Q: The target is a PilZ domain-containing protein from Solirubrobacterales, possibly one domain of a longer chain. Target sequence: MSVMAQSRAPKADVALSCILRRSVGSPIPAQTLEVGPRGMQVRSQRPLSLDETVGFELPDLGIRVCGRARVLRVDRSTVYALRFEGLPDPMIRRLHALATSRR
The binder is a nanobody of 120 residues. Starting binder sequence: QVQLVESGGGLVQAGGSLRLSCAASGSSFIFATMGWYRQAPGKQREVVATSTLGGGPNYADSVKGRFTISRDNDKNTVDLQMNNLKPEDTADYYCRALLEIEPFNFSEYWGQGTQVTVSS

Co-folded model of the target and the binder:
Amino acid sequence: MSVMAQSRAPKADVALSCILRRSVGSPIPAQTLEVGPRGMQVRSQRPLSLDETVGFELPDLGIRVCGRARVLRVDRSTVYALRFEGLPDPMIRRLHALATSRR
Amino acid sequence: QVQLVESGGGLVQAGGSLRLSCAASGSSFIFATMGWYRQAPGKQREVVATSTLGGGPNYADSVKGRFTISRDNDKNTVDLQMNNLKPEDTADYYCRALLEIEPFNFSEYWGQGTQVTVSS
């Protein structure tokens, strides 16, 4: 059994429509700045709290990619980095394909 | 294994100053983000200040103009200079560091905390 080299997940600088959802209140419109299989950077129309978990939806990928994501980084005013939480493998593969098809 | 160690907490009178320091040990990684959080008794943990590589510092509104975060990537340290302290700044203060091992794949590290008490 051999230990393989570190994995290097891709990311893409791509603007996609994104909807963020809390347990109560109206959906929060957002737009991606960067997307990868493990998460995304978004510009959100409303403030997000660090460590908050939100629902998300990326509707424009041929399949509906949706799930939960945790706000782990505030990059600047209105811009946040979110880590996806437990996405199903088909959605991860779609995001991976997106990231490798874009530069 | 990465460990974060905070220091500099203590008892101080209102209007006074303290400098908190956080050092990462057991690692030579450069963290994407380092920052300070606090938790007062009976309250949720809140962000105080963060320093992200490639970005400027960010501060909670309640501390802007009074607190200053500074970061030294060569030493893997992040400090918080706290001036004009108020009783409402009383809390346990925690250091957090994020290591981004792949895009958006974060490893999150927390220190054990240092207590700051501000008496009036």
């Amino acid at each position: 059994m051999s230990v393989m080299a570190q994995s290097r997940a891709p990311k893409a600088d791509v603007a996609l429509s994104c909807i963020l959802r809390r347990s109560v209140g109206s959906p929060i419109p957002a737009q991606t700045l960067e997307v990868g299989p493990r998460g995304m950077q978004v510009r959100s129309q409303r403030p997000l709290s660090l460590d908050e978990t939100v629902g998300f939806e990326l509707p424009d990928l041929g399949i509906r990619v949706c799930g939960r994501a945790r706000v782990l980084r505030v990059d600047r005013s209105t811009v946040y980095a979110l880590r996806f939480e437990g996405l199903p493998d088909p959605m991860i593969r779609r995001l991976h394909a997106l990231a490798t098809s874009r530069r | 294994q990465v460990q974060l160690v905070e220091s500099g907490g203590g008892l101080v009178q209102a209007g006074g100053s303290l400098r908190l320091s956080c050092a990462a040990s057991g690692s030579s990684f450069i963290f994407a983000t380092m920052g300070w959080y606090r938790q007062a008794p009976g309250k949720q943990r809140e962000v105080v200040a963060t320093s992200t590589l490639g970005g400027g510092p960010n501060y909670a509104d309640s501390v802007k103009g009074r607190f200053t975060i500074s970061r030294d990537n060569d030493k893997n340290t992040v400090d918080l200079q706290m001036n004009n302290l108020k009783p409402e700044d009383t809390a346990d203060y925690y250091c957090r560091a994020l290591l981004e091992i792949e895009p958006f794949n974060f490893s999150e590290y927390w220190g054990q905390g240092t207590q700051v008490t501000v008496s009036s």
Both chains are numbered sequentially from their first residue. Where does the binder sit, and what holds it there?

A: It covers a face of the target built mostly from strands, with a few loop residues at the rim. The site mixes greasy side chains (L50, L72, V74, A81) with many basic ones (R8, K11, R38, R70, R73, R83) and a few acids, notably D51. Most of the binder's contacts come from CDR3. There, F104 lies across the target's E34, R38, G39, M40, Q41 and A81, while F106 covers L72, R73 and A81 and uses its own backbone to hydrogen-bond R83. Charge pairs surround them: the binder's R96 with the target's D51, E100 with R73, and E108 with R70. E102 hydrogen-bonds the backbone of A9, P103 rests on K11, and L98 meets L72. CDR1 and CDR2 add little beyond T33 and T52, both against R73. Structures and outcomes alike are computed: each effect reflects how a structure prediction model rates the interface, and no experiment has confirmed any of them.

Q: Take G56->Y first. G56 is in CDR2 and has no steady contact with the target. What does a tyrosine do there?

A: This variant is predicted to bind better, and becomes the running best. Y56 lies along the target's V74, D75 and R76, and its side chain hydrogen-bonds the backbone of S77. Nearby, Y37 gains a hydrogen bond to D51 and N58 reaches V74, though R96 loses one to the backbone of L72. The likely gain is a large aromatic surface where glycine offered no side chain.

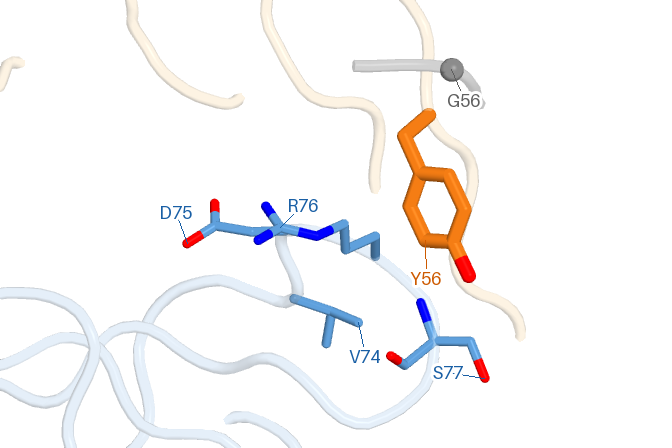
Close-up of G56->Y, with the old side chain gray, the new one orange and the target's V74, D75, R76 and S77 blue. In every panel, a dashed line is a polar contact in that particular model; the description keeps to bonds found in a majority of the models.

Q: With Y56 kept, consider T33->R in CDR1. T33 only grazes the target's R73. How does arginine fare?

A: It is strongly disfavored by the calculation, so T33 stays. The model settles on no reliable placement for R33, leaving no new contacts to read. A plausible cause is charge: the substitution sets a second arginine beside R73.

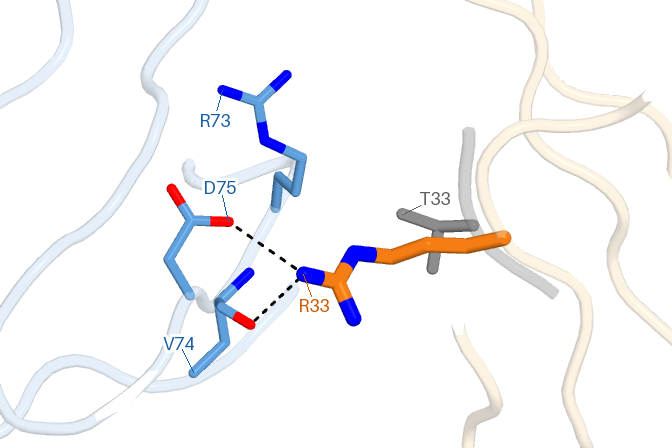
Close-up of T33->R near the target's R73, V74 and D75.

Q: What about F106->Q in CDR3? F106 rests on the target's L72 and R73, and its backbone hydrogen-bonds R83.

A: The variant is expected to be a much weaker binder, and F106 is retained. Q106 has no dependable pose. Glutamine is polar and lacks an aromatic ring, so it probably makes a poor partner for a greasy residue like L72.

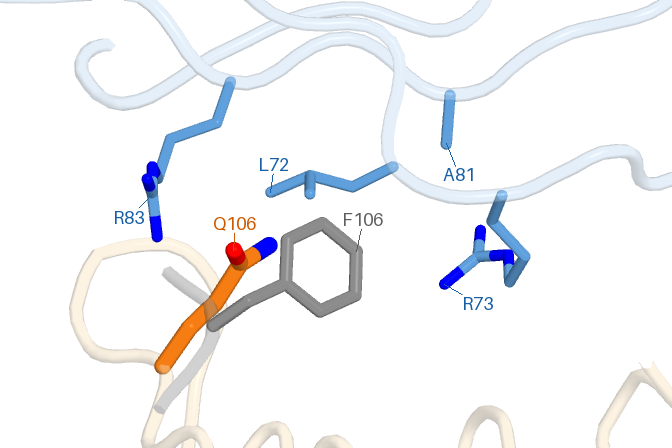
Close-up of F106->Q, laid onto the earlier design's pose, with the target's L72, R73, A81 and R83.

Q: Next is E102->R, also in CDR3. The side chain of E102 hydrogen-bonds the backbone of the target's A9. Does reversing the charge matter?

A: Yes: it is predicted to bind worse, and the running best is unchanged. R102 still lies against A9 but no longer makes that hydrogen bond. P103 picks up contact with A9, while F106 gives up its contact with R73. The lost hydrogen bond is a likely part of the cost.

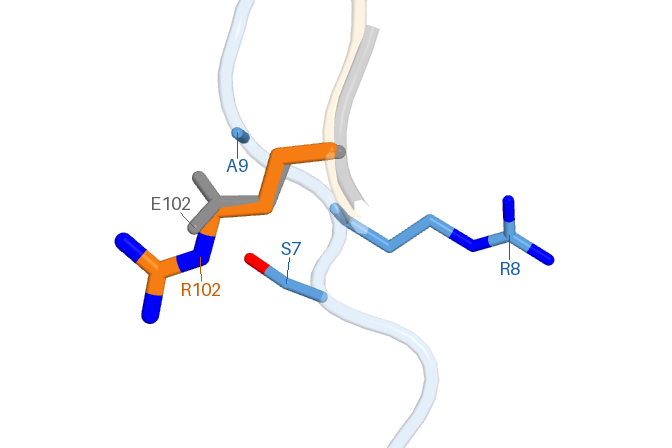
Close-up of E102->R beside the target's S7, R8 and A9.

Q: Now F104->S. F104 is the CDR3 residue spread over the target's E34, R38, G39, M40, Q41 and A81. What happens when it shrinks to serine?

A: The calculation disfavors this substitution heavily, and F104 remains. No trustworthy position emerges for S104. Serine is small and polar, so it probably cannot replace the broad greasy surface of phenylalanine.

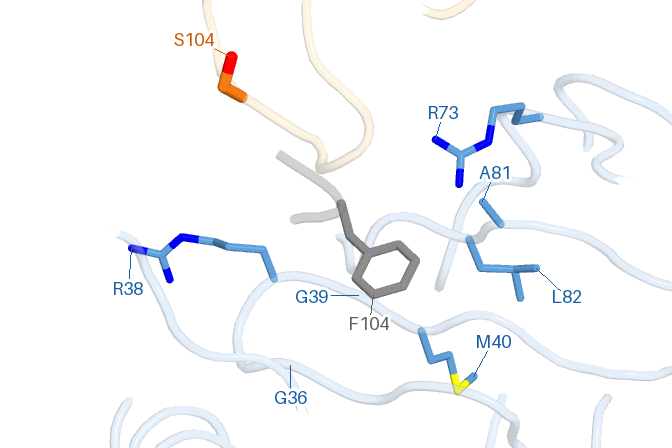
Close-up of F104->S, laid onto the earlier design's pose, with the target's G36, R38, G39, M40, R73, A81 and L82.

Q: One variant pairs G54->D with F104->G. G54, in CDR2, has no steady target contact; F104 has the broad contacts just described. What does the pair do?

A: Together they are predicted to bind far worse, so neither is adopted. Neither new residue is placed with confidence. The pair cannot show what D54 does by itself, but losing the whole side chain at 104 fits the result with serine there.

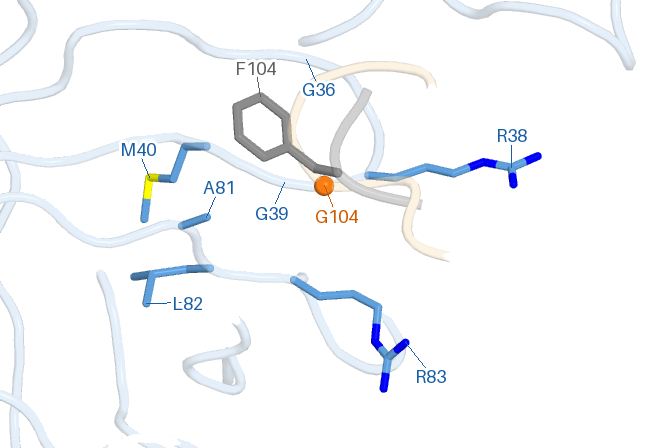
Close-up of F104->G, from the variant that also carries G54->D, with the target's G36, R38, G39, M40, A81, L82 and R83.

Q: Consider E108->Q, near the end of CDR3. E108 forms a salt bridge with the target's R70. Is the charge needed, given that glutamine has nearly the same shape?

A: It appears to be, since the variant is expected to be a weaker binder and E108 stays. Q108 has no steady contact with the target. Being neutral, glutamine cannot form a salt bridge with R70, which is the simplest explanation.

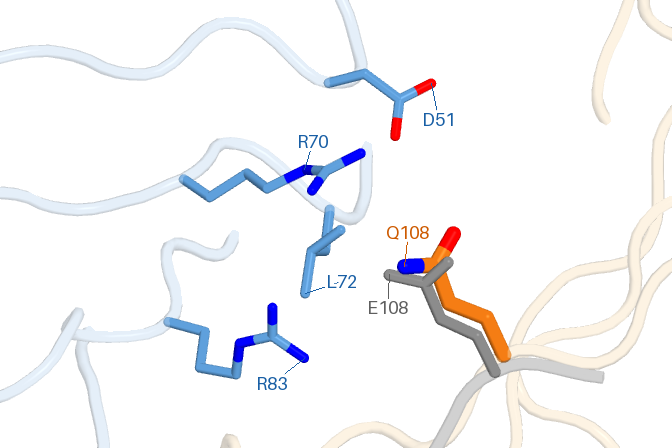
Close-up of E108->Q with the target's D51, R70, L72 and R83.

Q: Another pair is R96->K with F106->L, both in CDR3. R96 bridges to the target's D51, with the like charge of R70 close by; F106 covers L72 and R73 and hydrogen-bonds R83 through its backbone. Are these milder changes accepted?

A: They are not: the pair is predicted to bind worse, and the running best keeps R96 and F106. K96 still pairs with D51. L106 holds on to L72 but loses R73 and the backbone hydrogen bond to R83, and L98 also loses L72. The shrunken contact around 106 may explain the drop, though the two substitutions are not separated.

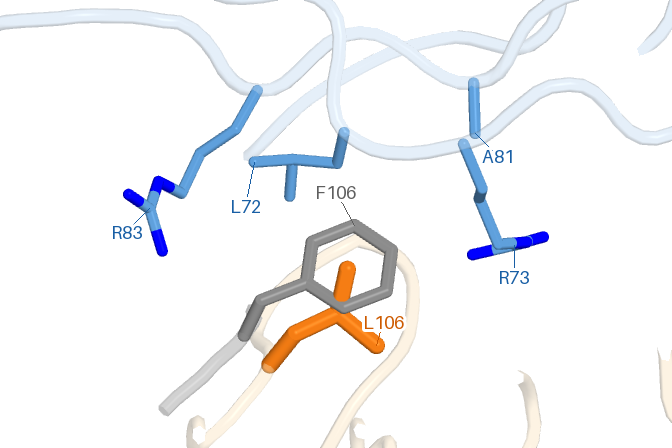
Close-up of F106->L, from the variant that also carries R96->K, with the target's L72, R73, A81 and R83.

Q: Back at 104, try F104->H. The phenylalanine still covers E34, R38, G39, M40, Q41 and A81. Histidine is aromatic too, so is a ring enough?

A: Apparently not. The calculation rates this variant much worse, and F104 is kept. H104 finds no confident placement. Histidine's ring is smaller and more polar, which probably suits this patch less well.

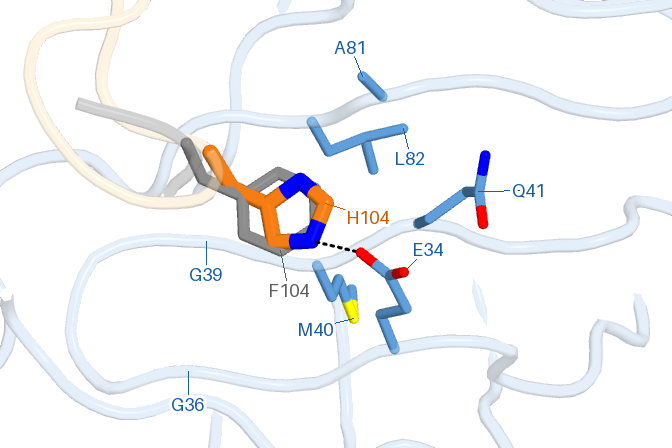
Close-up of F104->H with the target's E34, G36, G39, M40, Q41, A81 and L82.

Q: What of its neighbor, N105->D? N105 lies against the target's R38.

A: This substitution is favored by the calculation, and D105 joins Y56 in the running best. D105 stays against R38, and P103 gains contact with A9. An acid facing a basic residue adds charge attraction that neutral asparagine lacks, which likely accounts for the gain.

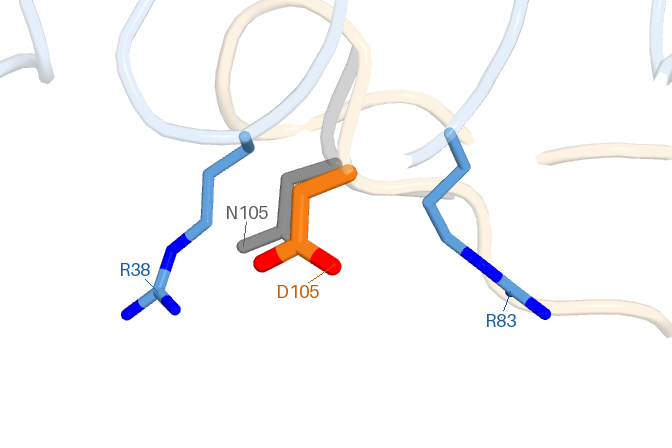
Close-up of N105->D with the target's R38 and R83.

Q: In CDR2, T50->I comes next. T50 touches the target's L50. Does a greasier side chain help against a leucine?

A: The variant is predicted to bind far worse, so T50 stays. I50 keeps the contact with L50, and T52 gains one with R73. Y56, however, loses D75, R76 and its hydrogen bond to the backbone of S77. The bulkier isoleucine may disturb its CDR2 neighbor, at a cost greater than any local benefit.

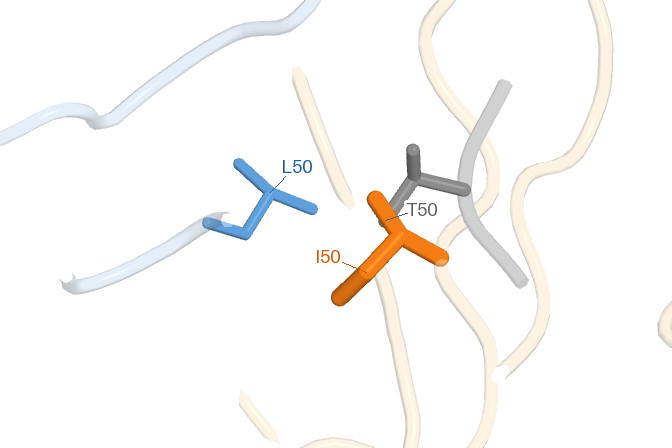
Close-up of T50->I beside the target's L50.

Q: Then L98->H together with F104->M, both in CDR3. L98 meets the target's L72, and F104 covers E34, G39, M40, Q41 and A81. How does this pair do?

A: Badly: it is expected to be a much weaker binder, and both original residues remain. Neither H98 nor M104 has a reliable pose. Methionine is greasy but not aromatic, and histidine is more polar than leucine; either change could contribute, and this variant cannot divide the blame.

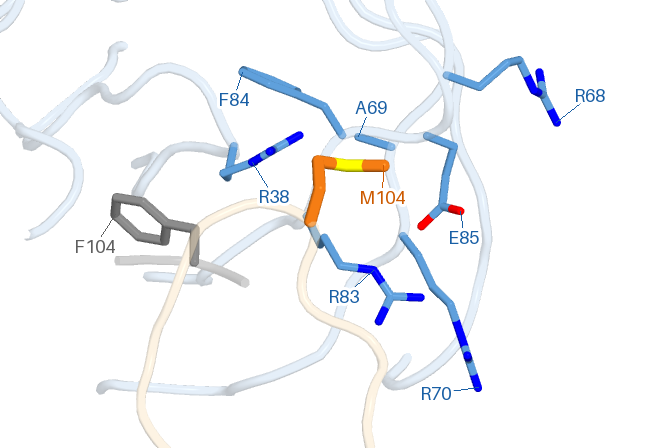
Close-up of F104->M, from the variant that also carries L98->H, laid onto the earlier design's pose, with the target's R38, R68, A69, R70, R83, F84 and E85.

Q: Consider T33->Q in CDR1 with S107->T in CDR3. T33 makes only slight contact with the target's R73, and S107 has no steady contact at all. What changes?

A: The pair is predicted to bind better, so Q33 and T107 join Y56 and D105 in the running best. The side chain of Q33 hydrogen-bonds the backbone of L72 and V74 and lies against R73. R96 also regains a hydrogen bond to the backbone of L72, while E108 now sits near the like charge of D51. T107 still touches nothing steadily. The new contacts point to Q33, a longer polar side chain without arginine's charge, but the two substitutions were never scored apart.

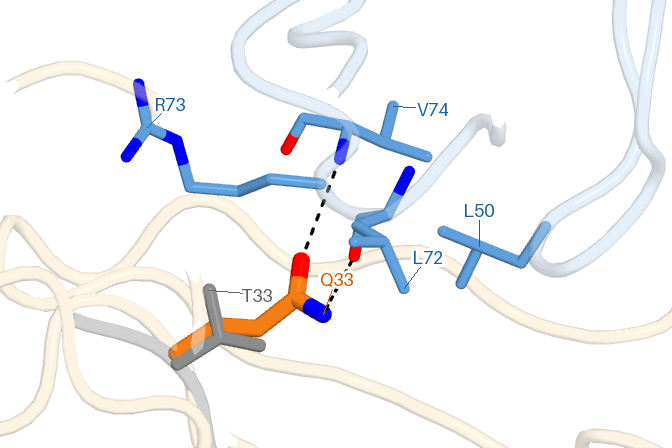
Close-up of T33->Q, from the variant that also carries S107->T, with the target's L50, L72, R73 and V74.

Q: Now P103->M in CDR3. P103 rests on the target's A9 and K11. Would a longer, flexible side chain find more to hold?

A: It does reach a new residue, yet the calculation disfavors it strongly, and P103 stays. M103 touches K11 and E34 but leaves A9. F104 gains V35 and F106 gains R83, while D105 loses its salt bridge with R38. That lost charge pair may contribute, though the contacts do not clearly explain so large a drop.

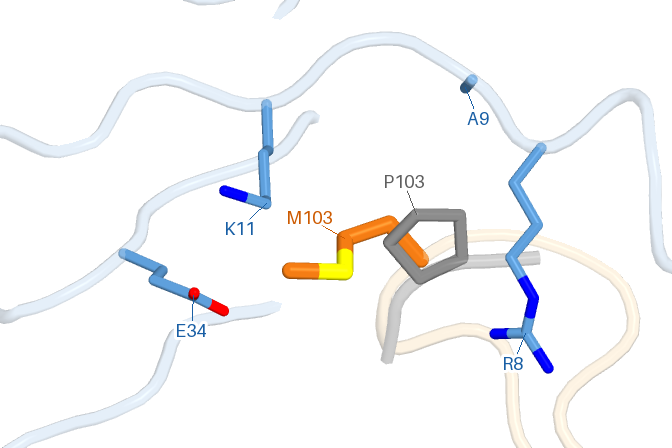
Close-up of P103->M with the target's R8, A9, K11 and E34.

Q: What about A32->S in CDR1? A32 has only a marginal contact with the target's R73.

A: The prediction is essentially level with the running best, so the substitution is not carried forward. S32 does gain a hydrogen bond to R73. One more polar contact with an arginine the binder already engages seems to add little.

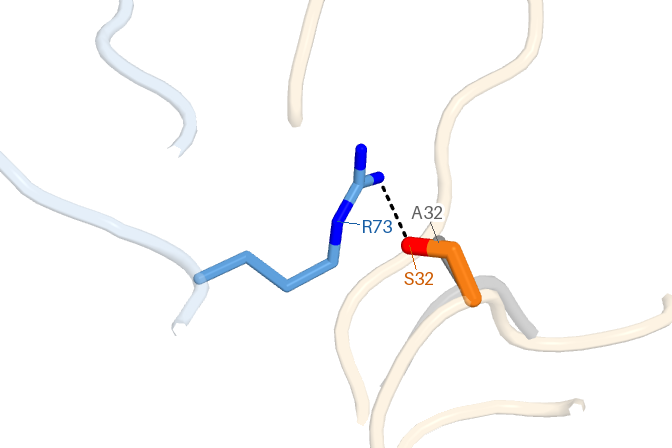
Close-up of A32->S beside the target's R73.

Q: And G54->N in CDR2, where glycine has no steady target contact?

A: Expected binding is about unchanged, and G54 remains. N54 does not touch the target steadily either, which fits the flat result. F106 gains contact with R83, with no visible benefit.

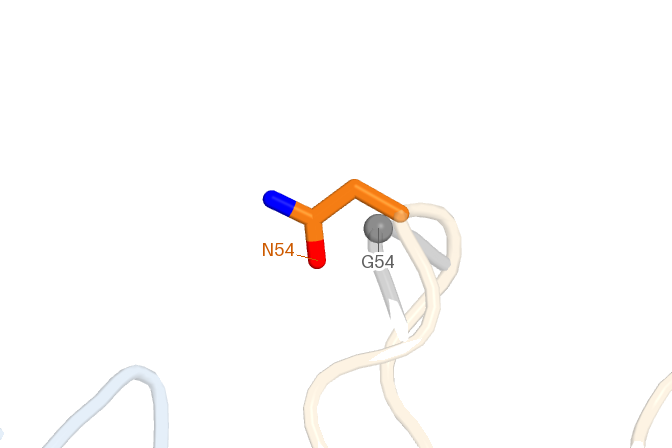
Close-up of G54->N, with no target residue close enough to be drawn.

Q: Take I101->P in CDR3. I101 uses its backbone to hydrogen-bond the target's R8. What if proline replaces it?

A: The calculation sees no real difference, and I101 is kept. P101 has no steady contact, so the hydrogen bond to R8 is gone. That bond therefore seems to matter little to the prediction.

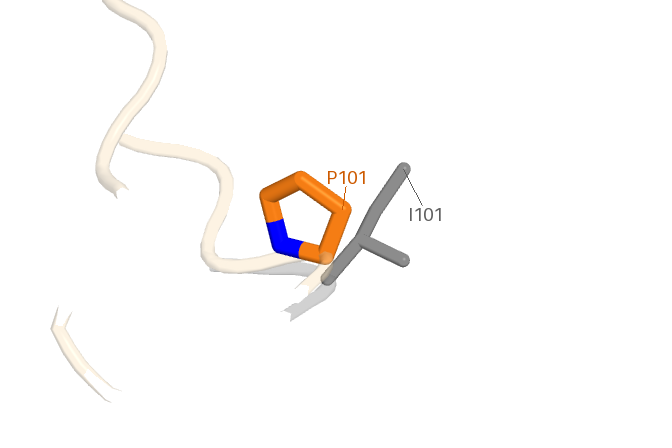
Close-up of I101->P, with no target residue close enough to be drawn.

Q: Another pair is Y56->K with F106->G. Y56 covers the target's V74, D75 and R76 and hydrogen-bonds the backbone of S77; F106 covers L72, R73 and A81, with its backbone bonded to R83. What follows when both rings go?

A: The variant is predicted to bind much worse, and Y56 and F106 both stay. No dependable pose is found for K56 or G106. Removing two aromatic surfaces at once is the likely problem, but their shares cannot be told apart.

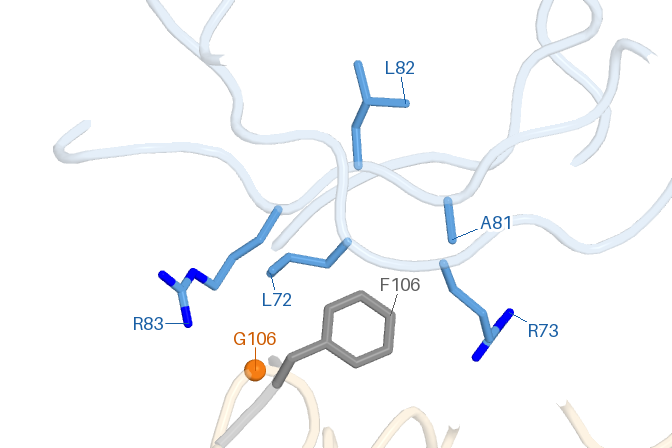
Close-up of F106->G, from the variant that also carries Y56->K, laid onto the earlier design's pose, with the target's L72, R73, A81, L82 and R83.

Q: Consider F104->L. The phenylalanine covers E34, R38, G39, M40, Q41 and A81. Leucine is greasy, so can it stand in?

A: It is expected to be a much weaker binder, and F104 is retained. L104 touches E34, V35, G39 and M40 but misses R38, Q41 and A81. Elsewhere, hydrogen bonds disappear from Q33 to V74, Y37 to D51 and Y56 to S77; E108 gains a salt bridge with R83, while R45 comes near the like charge of R70. Leucine is smaller and has no ring, so it probably fills this patch less completely.

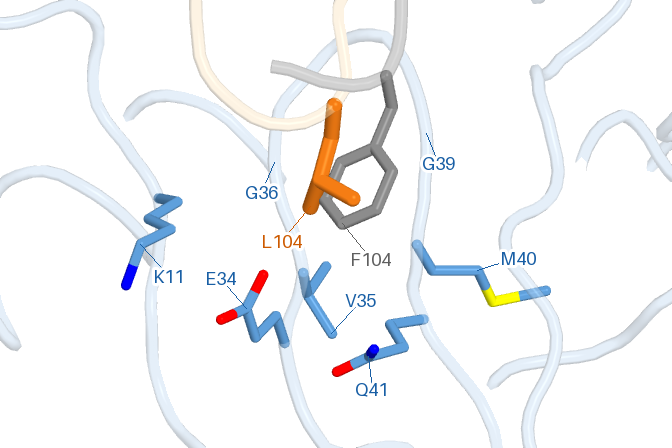
Close-up of F104->L with the target's K11, E34, V35, G36, G39, M40 and Q41.

Q: Which design stands at the end, and how does it compare with the start?

A: The overall best carries G56->Y, N105->D, T33->Q and S107->T, and it is predicted to bind far better than the starting design. Final binder sequence: QVQLVESGGGLVQAGGSLRLSCAASGSSFIFAQMGWYRQAPGKQREVVATSTLGGYPNYADSVKGRFTISRDNDKNTVDLQMNNLKPEDTADYYCRALLEIEPFDFTEYWGQGTQVTVSS

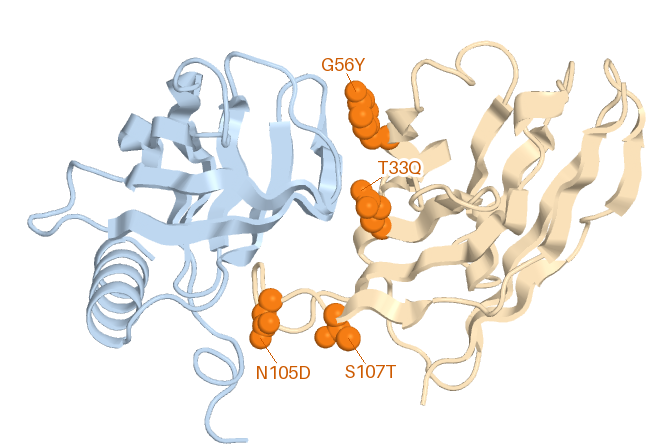
The whole final complex, target pale blue and binder pale orange, with the side chains that differ from the start as orange spheres.

Q: What, then, does this target want from a binder?

A: The predictions favor an aromatic, greasy center in CDR3, ringed by well-placed charges. Position 104 is the clearest case: phenylalanine spans the patch from E34 to A81, and serine, histidine and leucine each fare much worse alone, as do glycine and methionine in pairs. Position 106 also favors phenylalanine, over L72, R73 and A81. Glutamine alone is much worse there, while the evidence on leucine and glycine comes only from pairs.

Around that center, the target's basic residues favor acids on the binder: D105 facing R38 and E108 facing R70. E102 is also preferred to arginine, and its side chain bonds the backbone of A9. R96 offers the reverse match, a basic residue for the target's D51, though it was tested only alongside another change.

CDR1 and CDR2 extend the grip. Tyrosine at 56 suits the stretch from V74 to S77. At 33, a neutral polar side chain that can bond the backbone of L72 and V74 looks promising, with the doubt that Q33 arrived together with T107.

The predictions advise against arginine at 33, beside R73, and against small or polar replacements for the two CDR3 phenylalanines. They also disfavor isoleucine at 50 and methionine at 103, where keeping or gaining a local contact did not rescue the design. Positions 32, 54 and 101 tolerated the serine, asparagine and proline tried there singly, so they look like less rewarding places to seek gains. A new contact is not enough by itself; it has to leave the surrounding ones intact.